Mutational analysis of a nanobody designed against a bacterial quinol monooxygenase

The target is a bacterial quinol monooxygenase with the sequence: MMRRVKPAMGALTLAAFMLAVGAGRQARALTVPDKPIVRIAEVEIDPAQIEEYKTYLREEIAASVAREPGVLSLSAVAIAGQPASIRLLEVYASDAAYQAHLRTPHFLKYKQGTADMVRSLRLIETEPVMLCAKGGGSYC

The starting nanobody, numbered sequentially rather than by an antibody scheme, is: QVQLQESGGGLVQPGGSLRLSCAASGTIARIPLLGWYRQAPGKERELVASITSAEITNYAESVEGRFTISRDNVKNTLYLQMNSLKPEDTAMYYCRDIVFNSWGQGTQVTVSS

Folding the sequences together gives this model.
């Protein structure tokens, strides 16, 4: 016998505060355009660890796209006939979105877990020509 | 992109201490994951310690409790405080920007009886 401490739930009544704003404030009357970050990553992987690397990469991509509104697209392929040569096309909504992505637990888990599998990494800045997919795309 | 340069290595007796520094050519405040690696002769390079931009640390089991990684984002410097040094800690020590895969040149640590 006995007995757990219950969580003390304070009944916080949130008073709905209605502010009539006559200034016609728009949350998006922004003069600063959001410029996407579009990059190609070229990653060369230790041939002995390719399958383990891909497991980390799939988990990171799935989490990033599912949890981060600013990760618009992450696509990863291996070059045909060169399974250790991974190429990614990465699309982020803005630099702020990209910086937030780099601090996420799922991104850091991927980098920590694959650090000794990566033989080289090259990031290529790009200027998008068009980014289209069926079902819509942010920059199609 | 960020250039890294290690210093502070040297010859030390077993049980002694050293502090390694890794100076960066630019800001490290936004580098999400920095680390120290070491390579003993004839061995593969191995992770010793890592630290996130939120200062969350991770250590190799062989050094936990003896080594402390830290970062100074004002001086743009990564540190490794090494206490209770053993002969098996003898190696070339490298700092690394793990996210962007940049390495320093290395600094030698020799623990000799």
């Amino acid at each position: 016998m006995m007995r757990r401490v219950k969580p003390a739930m304070g009944a916080l009544t949130l008073a709905a505060f209605m502010l009539a704003v006559g200034a016609g404030r728009q949350a998006r009357a922004l003069t600063v355009p959001d410029k996407p970050i579009v990059r190609i990553a070229e990653v060369e992987i230790d041939p002995a660890q390719i399958e383990e690397y891909k497991t980390y990469l799939r988990e990171e991509i799935a989490a990033s796209v599912a949890r981060e509104p600013g990760v618009l697209s992450l696509s990863a392929v291996a070059i045909a006939g060169q399974p250790a040569s991974i190429r990614l096309l990465e699309v982020y909504a803005s630099d702020a979105a990209y910086q937030a992505h780099l601090r996420t637990p799922h991104f850091l888990k991927y980098k920590q877990g694959t650090a000794d599998m990566v033989r080289s990494l090259r990031l290529i800045e790009t200027e998008p020509v068009m980014l289209c997919a069926k079902g819509g795309g942010s920059y199609c | 992109q960020v250039q890294l340069q290690e210093s502070g290595g040297g010859l030390v007796q077993p049980g002694g201490s050293l502090r390694l520094s890794c100076a960066a050519s630019g800001t490290i405040a936004r580098i999400p994951l920095l680390g120290w690696y070491r390579q003993a002769p004839g061995k593969e390079r191995e992770l010793v310690a890592s630290i996130t931009s939120a200062e969350i640390t991770n250590y190799a089991e062989s050094v936990e409790g003896r080594f402390t990684i830290s970062r100074d984002n004002v001086k743009n410097t990564l540190y490794l405080q090494m206490n209770s040094l053993k002969p098996e800690d003898t190696a070339m020590y490298y700092c690394r920007d793990i996210v962007f895969n940049s390495w320093g040149q290395g600094t030698q640590v020799t623990v000799s009886s």

All structures and binding changes described here are computed by a model, and none is measured experimentally.

The first variant changes two residues in the binder's CDR3, R to L at position 96 and V to F at position 99. In the starting design, R96 rests against target A115 and hydrogen bonds to its backbone, while V99 lies against target F107 and K111 and makes a backbone hydrogen bond to K111. The predicted effect is negative, and the starting design remains the parent. The model places neither new residue reliably on the target. Leucine cannot supply the arginine's side-chain hydrogen bond and phenylalanine may be too bulky for the valine's site, so either mutation could be responsible.

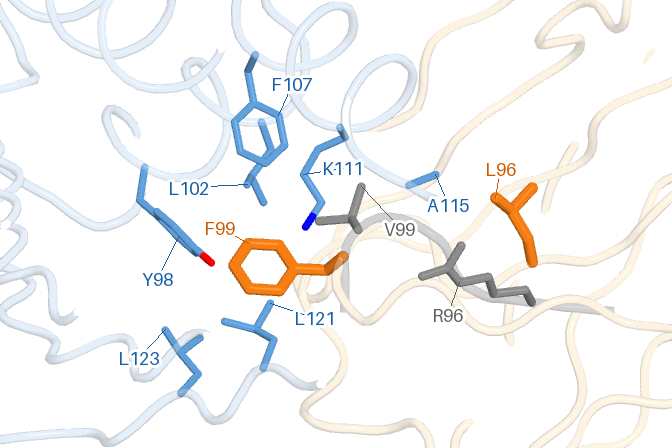
R to L at position 96 and V to F at position 99 are shown near target F107, K111 and A115, with old side chains in gray, new ones in orange and target residues in blue. Throughout, dashed lines are the polar contacts of just the one model drawn; a bond that most other predictions lack is treated as absent in the text.

The next variant combines L to F at position 33 in CDR1 with S to R at position 50 in CDR2. The parent's L33 sits against target K111 and Q112, and its S50 only grazes Q112. This variant is much less likely to bind, by the model, and is dropped. No dependable bound arrangement emerges. Both mutations add bulk near target Q112, and the arginine brings positive charge toward a lysine-bearing helix, so crowding and repulsion are plausible causes.

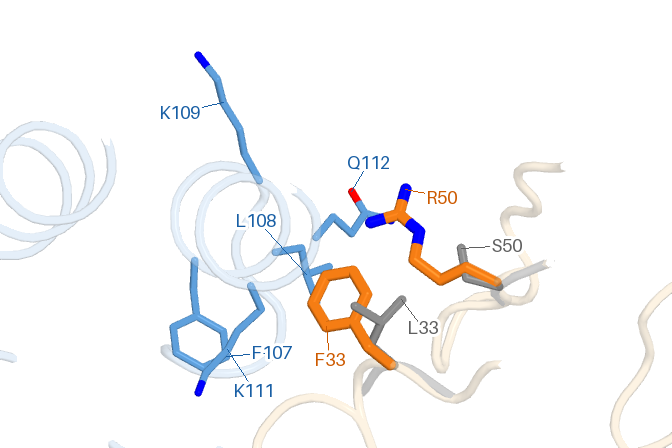
L to F at position 33 and S to R at position 50 are overlaid on the parent's pose beside target L108, K111 and Q112.

S to G at position 50 is then paired with F to H at position 100 in CDR3. The serine lightly touches target Q112, and the phenylalanine leans on target L123. The pair is predicted to impair binding severely and is not kept. The model cannot settle on a position for the binder. Histidine is probably a poorer partner for leucine than a nonpolar ring is, and glycine may loosen the start of CDR2.

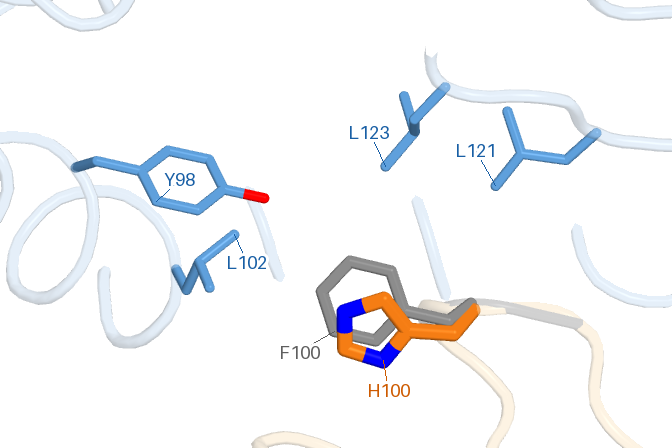
F to H at position 100 is superimposed on the parent's pose near target Y98, L102, L121 and L123.

Two neighbors in CDR1 change together, P to N at position 32 and L to G at position 33. In the parent, the proline contacts target L102 and the leucine contacts target K111 and Q112. The variant underperforms in silico by a wide margin, leaving the parent in place. Its docking is uncertain, perhaps because the mutations remove nonpolar surface and make the loop more flexible at the same time.

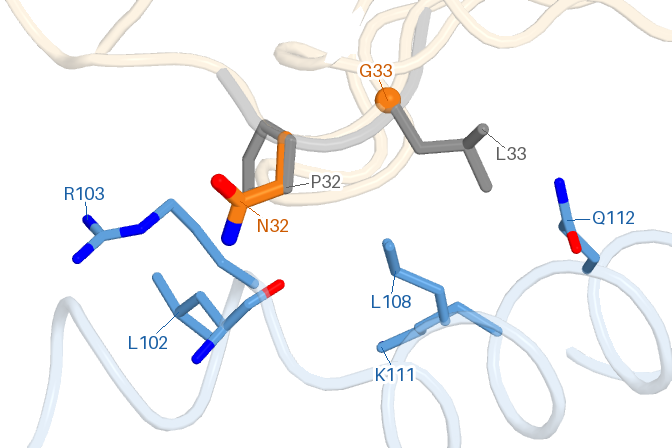
P to N at position 32 and L to G at position 33 are drawn on the parent's pose with target L102, K111 and Q112.

A single CDR1 mutation, R to D at position 30, replaces an arginine that only brushes target Q99. It is predicted to improve binding, and this variant becomes the parent. D30 makes a backbone hydrogen bond to target R103, and an acidic residue probably suits that positive neighborhood better than a second arginine does. Elsewhere, binder L47 meets target D116, binder S50 hydrogen bonds to target Q112, and binder I56 gains a backbone hydrogen bond to the same glutamine. In exchange, binder R96 loses its contacts with target A115, and binder V99 its hydrogen bond to target K111.

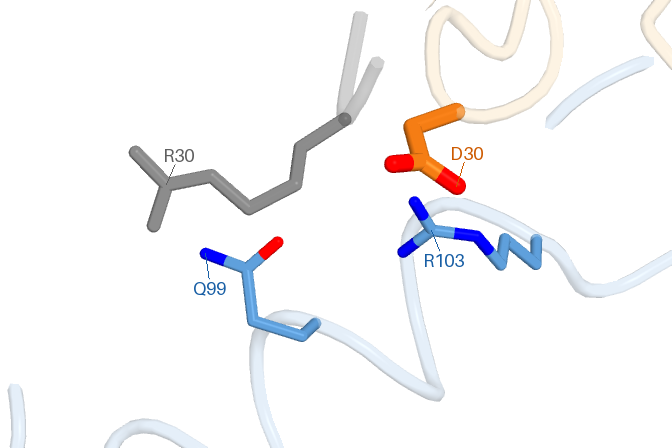
R to D at position 30 is shown with target Q99 and R103.

On this parent, CDR2 receives S to Q at position 50 and N to Q at position 58. Both old residues engage target Q112, the serine by a hydrogen bond and the asparagine by close packing. The predicted effect is strongly negative, and the parent stands. The model finds no convincing complex. Both positions stay polar, which suggests that the trouble lies in the extra length of one or both side chains.

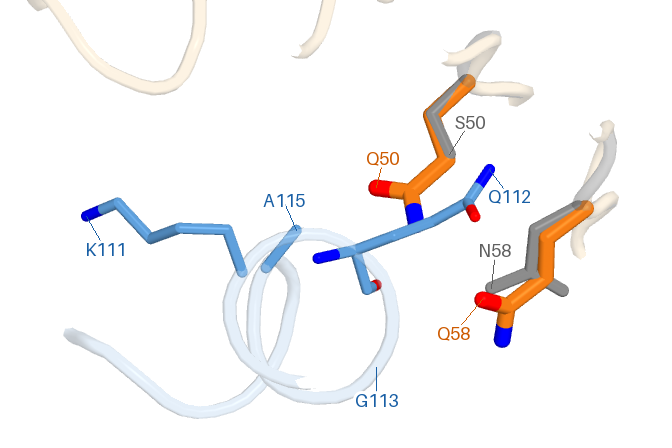
S to Q at position 50 and N to Q at position 58 are overlaid on the parent's pose near target K111, Q112, G113 and A115.

Another variant carries N to L at position 58 and V to I at position 99. The parent's N58 contacts target Q112, and its V99 now lies against target L102 and F107. The variant outperforms the parent in silico, and both mutations are carried forward. L58 still contacts target Q112, while I99 keeps the valine's partners and also reaches target K111. The added methyl group may fill this site more fully, although the gain could equally come from the leucine.

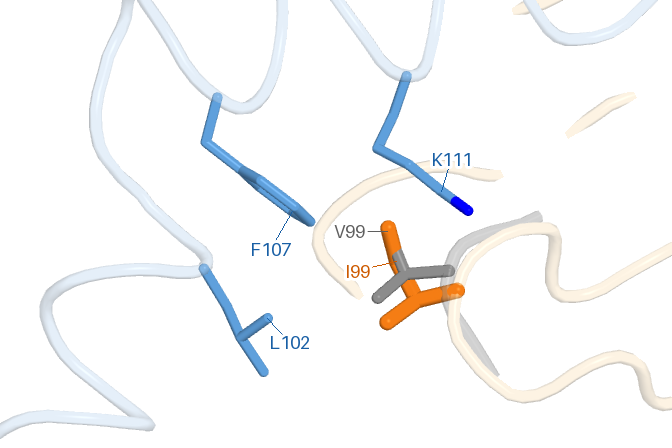
V to I at position 99 is shown among target L102, F107 and K111.

D to Q at position 30 is tested with I to Y at position 99. The aspartate has a backbone hydrogen bond to target R103, and the isoleucine sits among target L102, F107 and K111. By the model, this variant is far less likely to bind, and it is discarded. It has no well-defined placement. Glutamine gives up the negative charge near target R103, and tyrosine, like the earlier phenylalanine, may be too large for position 99.

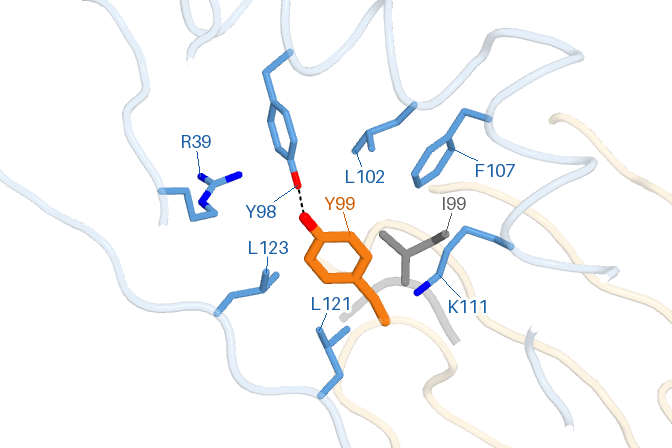
I to Y at position 99 is shown with nearby target residues including Y98, L102, F107 and K111.

S to E at position 50 alone replaces the serine that hydrogen bonds to target Q112. The mutation is predicted to impair binding greatly and is rejected. No trustworthy contacts can be assigned. Arginine, glutamine and glutamate at this position all appear in poorer variants despite their different charges, which points to limited room. Size would not explain the glycine variant, but that one also alters binder F100.

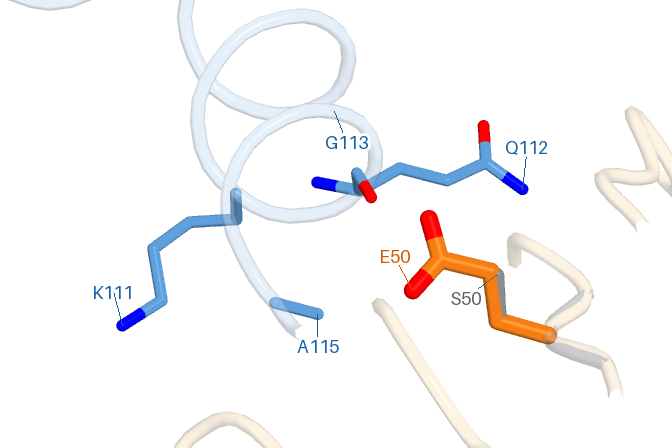
S to E at position 50 is placed on the parent's pose beside target K111, Q112, G113 and A115.

In CDR3, I to M at position 99 accompanies N to I at position 101. The parent's I99 contacts target L102, F107 and K111, whereas its N101 only skims target L121. The variant underperforms heavily in silico, so the parent is retained. The binding mode is unresolved. Flexible methionine may fit less well than a compact branched side chain, but its effect cannot be separated from that at position 101.

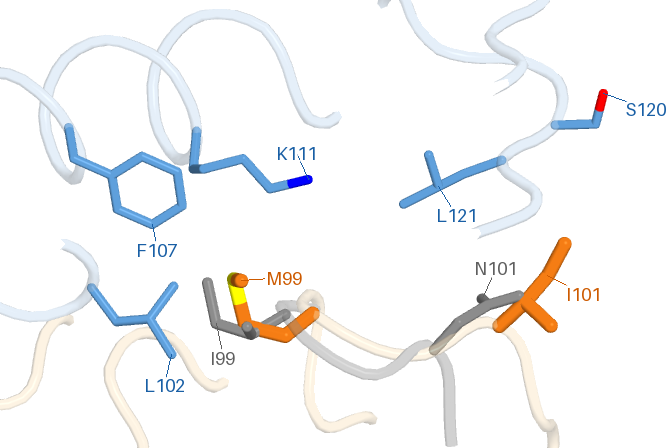
I to M at position 99 and N to I at position 101 are overlaid on the parent's pose with target L102, F107, K111 and L121.

Two CDR2 mutations follow, A to D at position 54 and I to T at position 56. The alanine has no consistent target contact, and the isoleucine makes a backbone hydrogen bond to target Q112. The predicted effect is positive, making this variant the new parent. T56 keeps that bond and also lies against target R4 and K6, while D54 just reaches target P7. Binder L47 and E55 gain contacts with target M2 and P7 respectively, and the backbones of binder T57 and target V5 form a hydrogen bond. A more polar, acidic loop plausibly suits this basic N-terminal stretch, though neither mutation is tested alone.

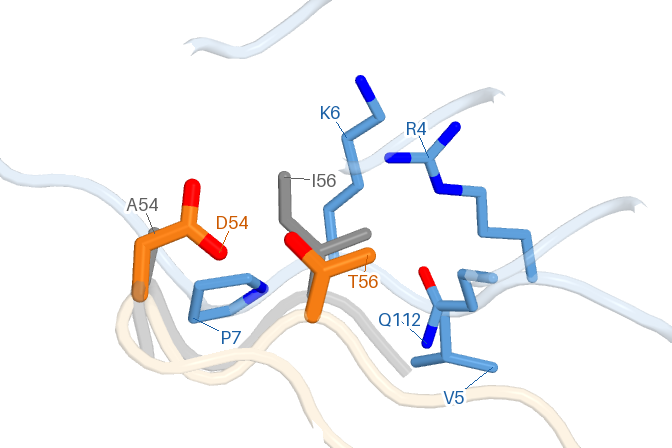
A to D at position 54 and I to T at position 56 are shown with target R4, V5, K6, P7 and Q112.

S to F at position 53 in CDR2 is next combined with L to N at position 58, which restores the starting residue. The serine makes only glancing contact with target R103 and L108, and the leucine by now contacts target M2, R3, R4 and Q112. The variant is more likely to bind, by the model, and replaces the parent. The binder shifts, with F53 settling against target R103 and L108 and N58 making no lasting contact. Binder P32 gains target R103, binder R96 recovers its packing and hydrogen bond with target A115, and binder L47 leaves target M2 and D116. An aromatic ring suits leucine and the flat face of arginine, but the reversion and the shift may also contribute.

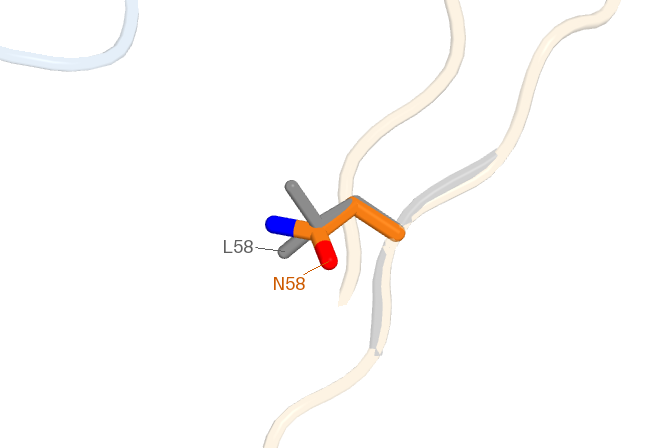
L to N at position 58 is shown with the earlier binder laid onto the variant's pose and no target residue close enough to draw.

L to N at position 33 alters only the leucine lying against target K111 and Q112. It is predicted to impair binding and is not adopted. N33 forms a hydrogen bond to target Q112, which apparently does not make up for the lost packing. The aliphatic stems of these two polar target residues seem to prefer a nonpolar partner.

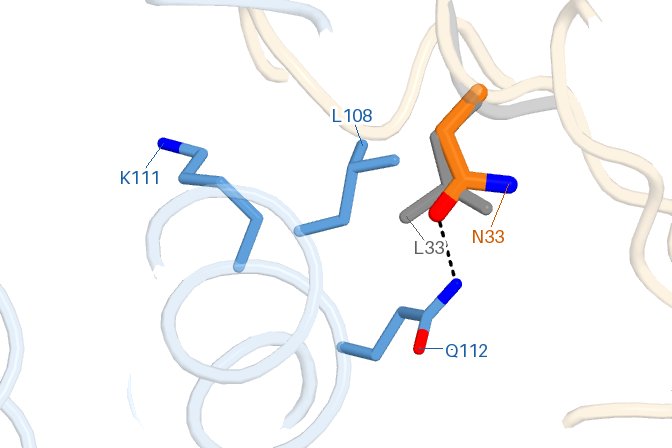
L to N at position 33 is shown beside target L108, K111 and Q112.

A CDR3 variant introduces I to L at position 98 and I to Q at position 99. The parent's I98 is marginally in contact with target K111 and A115, and its I99 rests on target F107 and K111, with a backbone hydrogen bond to K111. The predicted effect is large and negative, so neither mutation is kept. L98 makes a backbone hydrogen bond to target K111 and contacts target A115, while the new glutamine hydrogen bonds to target Y98 and touches target L102. Binder D30 gains a salt bridge with target R103, but binder P32 and R96 stop packing against target R103 and A115 respectively. The loss of nonpolar contact with target F107 may outweigh the new polar bonds.

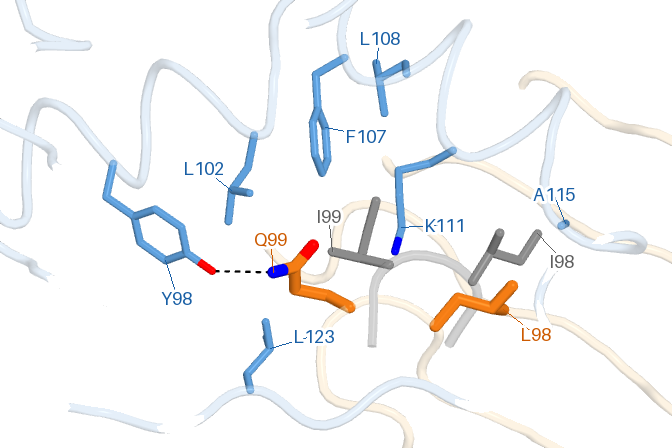
I to L at position 98 and I to Q at position 99 are shown with target Y98, L102, F107, K111 and A115.

I to V at position 99 restores the starting residue where isoleucine contacts target F107 and K111. The predicted effect is neutral, and the parent keeps its isoleucine. Valine retains the F107 contact and the backbone hydrogen bond to K111, although it no longer packs against that lysine and binder P32 loses target R103. Either branched residue appears adequate in this setting.

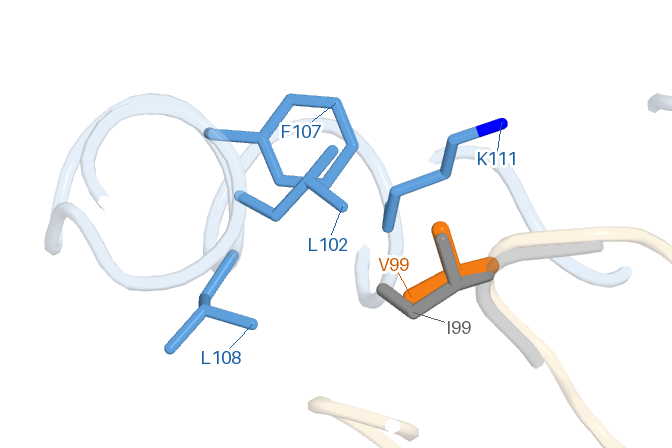
I to V at position 99 is shown near target L102, F107, L108 and K111.

L to G at position 33 is combined with I to L at position 98. The parent's L33 lies along target K111 and Q112, and its I98 grazes target K111 and A115. The variant is much less likely to bind, by the model, and is set aside. No reliable complex is predicted. Removal of the side chain at position 33 is a likely cause, given the asparagine result, but L98 appears only in strongly impaired variants and may share the blame.

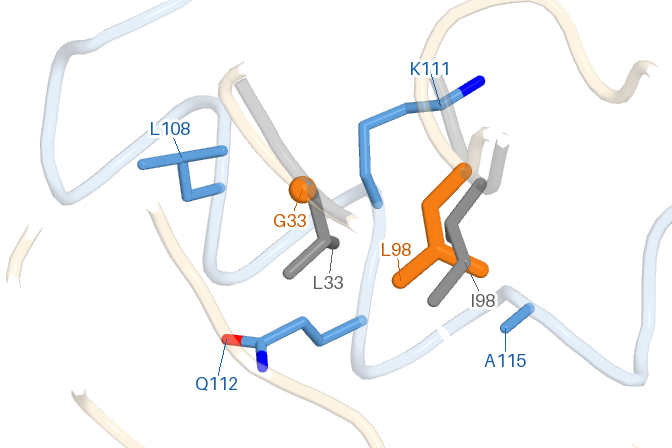
L to G at position 33 and I to L at position 98 are superimposed on the parent's pose with target L108, K111, Q112 and A115.

A to D at position 29 changes a CDR1 alanine that lightly touches target R103. The variant performs about as well as the parent in silico and is not carried forward. D29 makes a backbone hydrogen bond to target R103, and the contacts do not explain why this brings no gain.

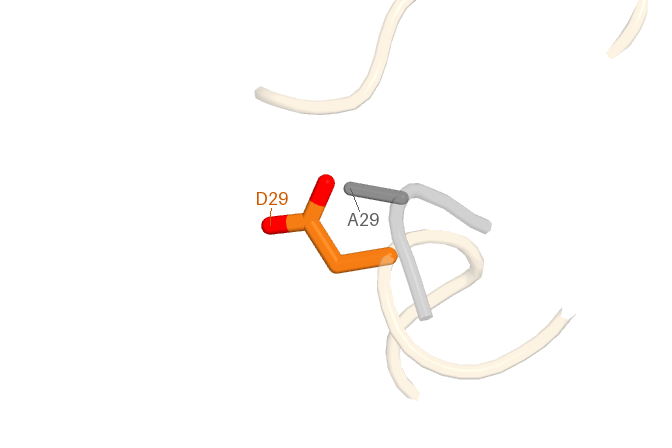
A to D at position 29 is shown with no target residue near enough to draw.

The best design overall carries R to D at position 30, S to F at position 53, A to D at position 54, I to T at position 56 and V to I at position 99. It far outperforms the starting design in silico, and its interface is modelled with confidence. Its sequence is: QVQLQESGGGLVQPGGSLRLSCAASGTIADIPLLGWYRQAPGKERELVASITFDETTNYAESVEGRFTISRDNVKNTLYLQMNSLKPEDTAMYYCRDIIFNSWGQGTQVTVSS

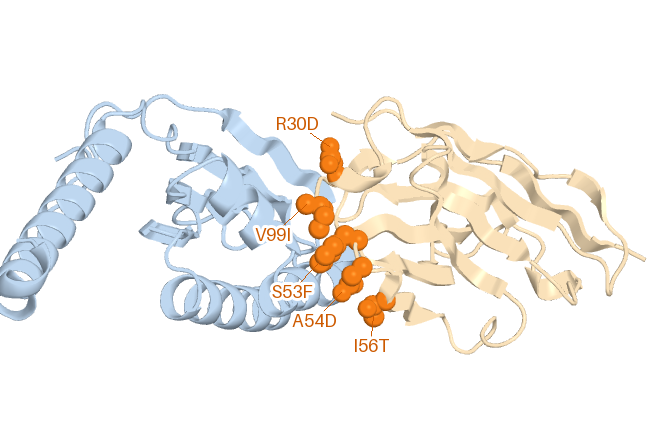
The whole final complex is shown with the target in pale blue, the binder in pale orange and the side chains that differ from the start as orange spheres.

The predictions favor a binder that covers the target's helical surface from L102 to D116 with well-fitted nonpolar side chains. These are proline at position 32 against target L102 and R103, leucine at 33 against K111 and Q112, an aromatic ring at 53 against R103 and L108, and isoleucine or valine at 99 against F107. Phenylalanine at 100 extends the contact to target L123 on a strand. Charged residues flank this patch, with aspartate at 30 near target R103, and arginine at 96 bonding to the backbone of target A115 and forming a salt bridge with target D116. A polar CDR2 with aspartate at 54 and threonine at 56 is also favored, though neither is a main contact in the final complex.

The predictions disfavor arginine at binder position 30, long side chains at 50, loss of the leucine at 33, and aromatic, polar or long flexible residues at 99. Single mutations support aspartate over arginine at 30, leucine over asparagine at 33, serine over glutamate at 50, and the near equivalence of isoleucine and valine at 99. The other preferences rest on paired mutations and are less certain.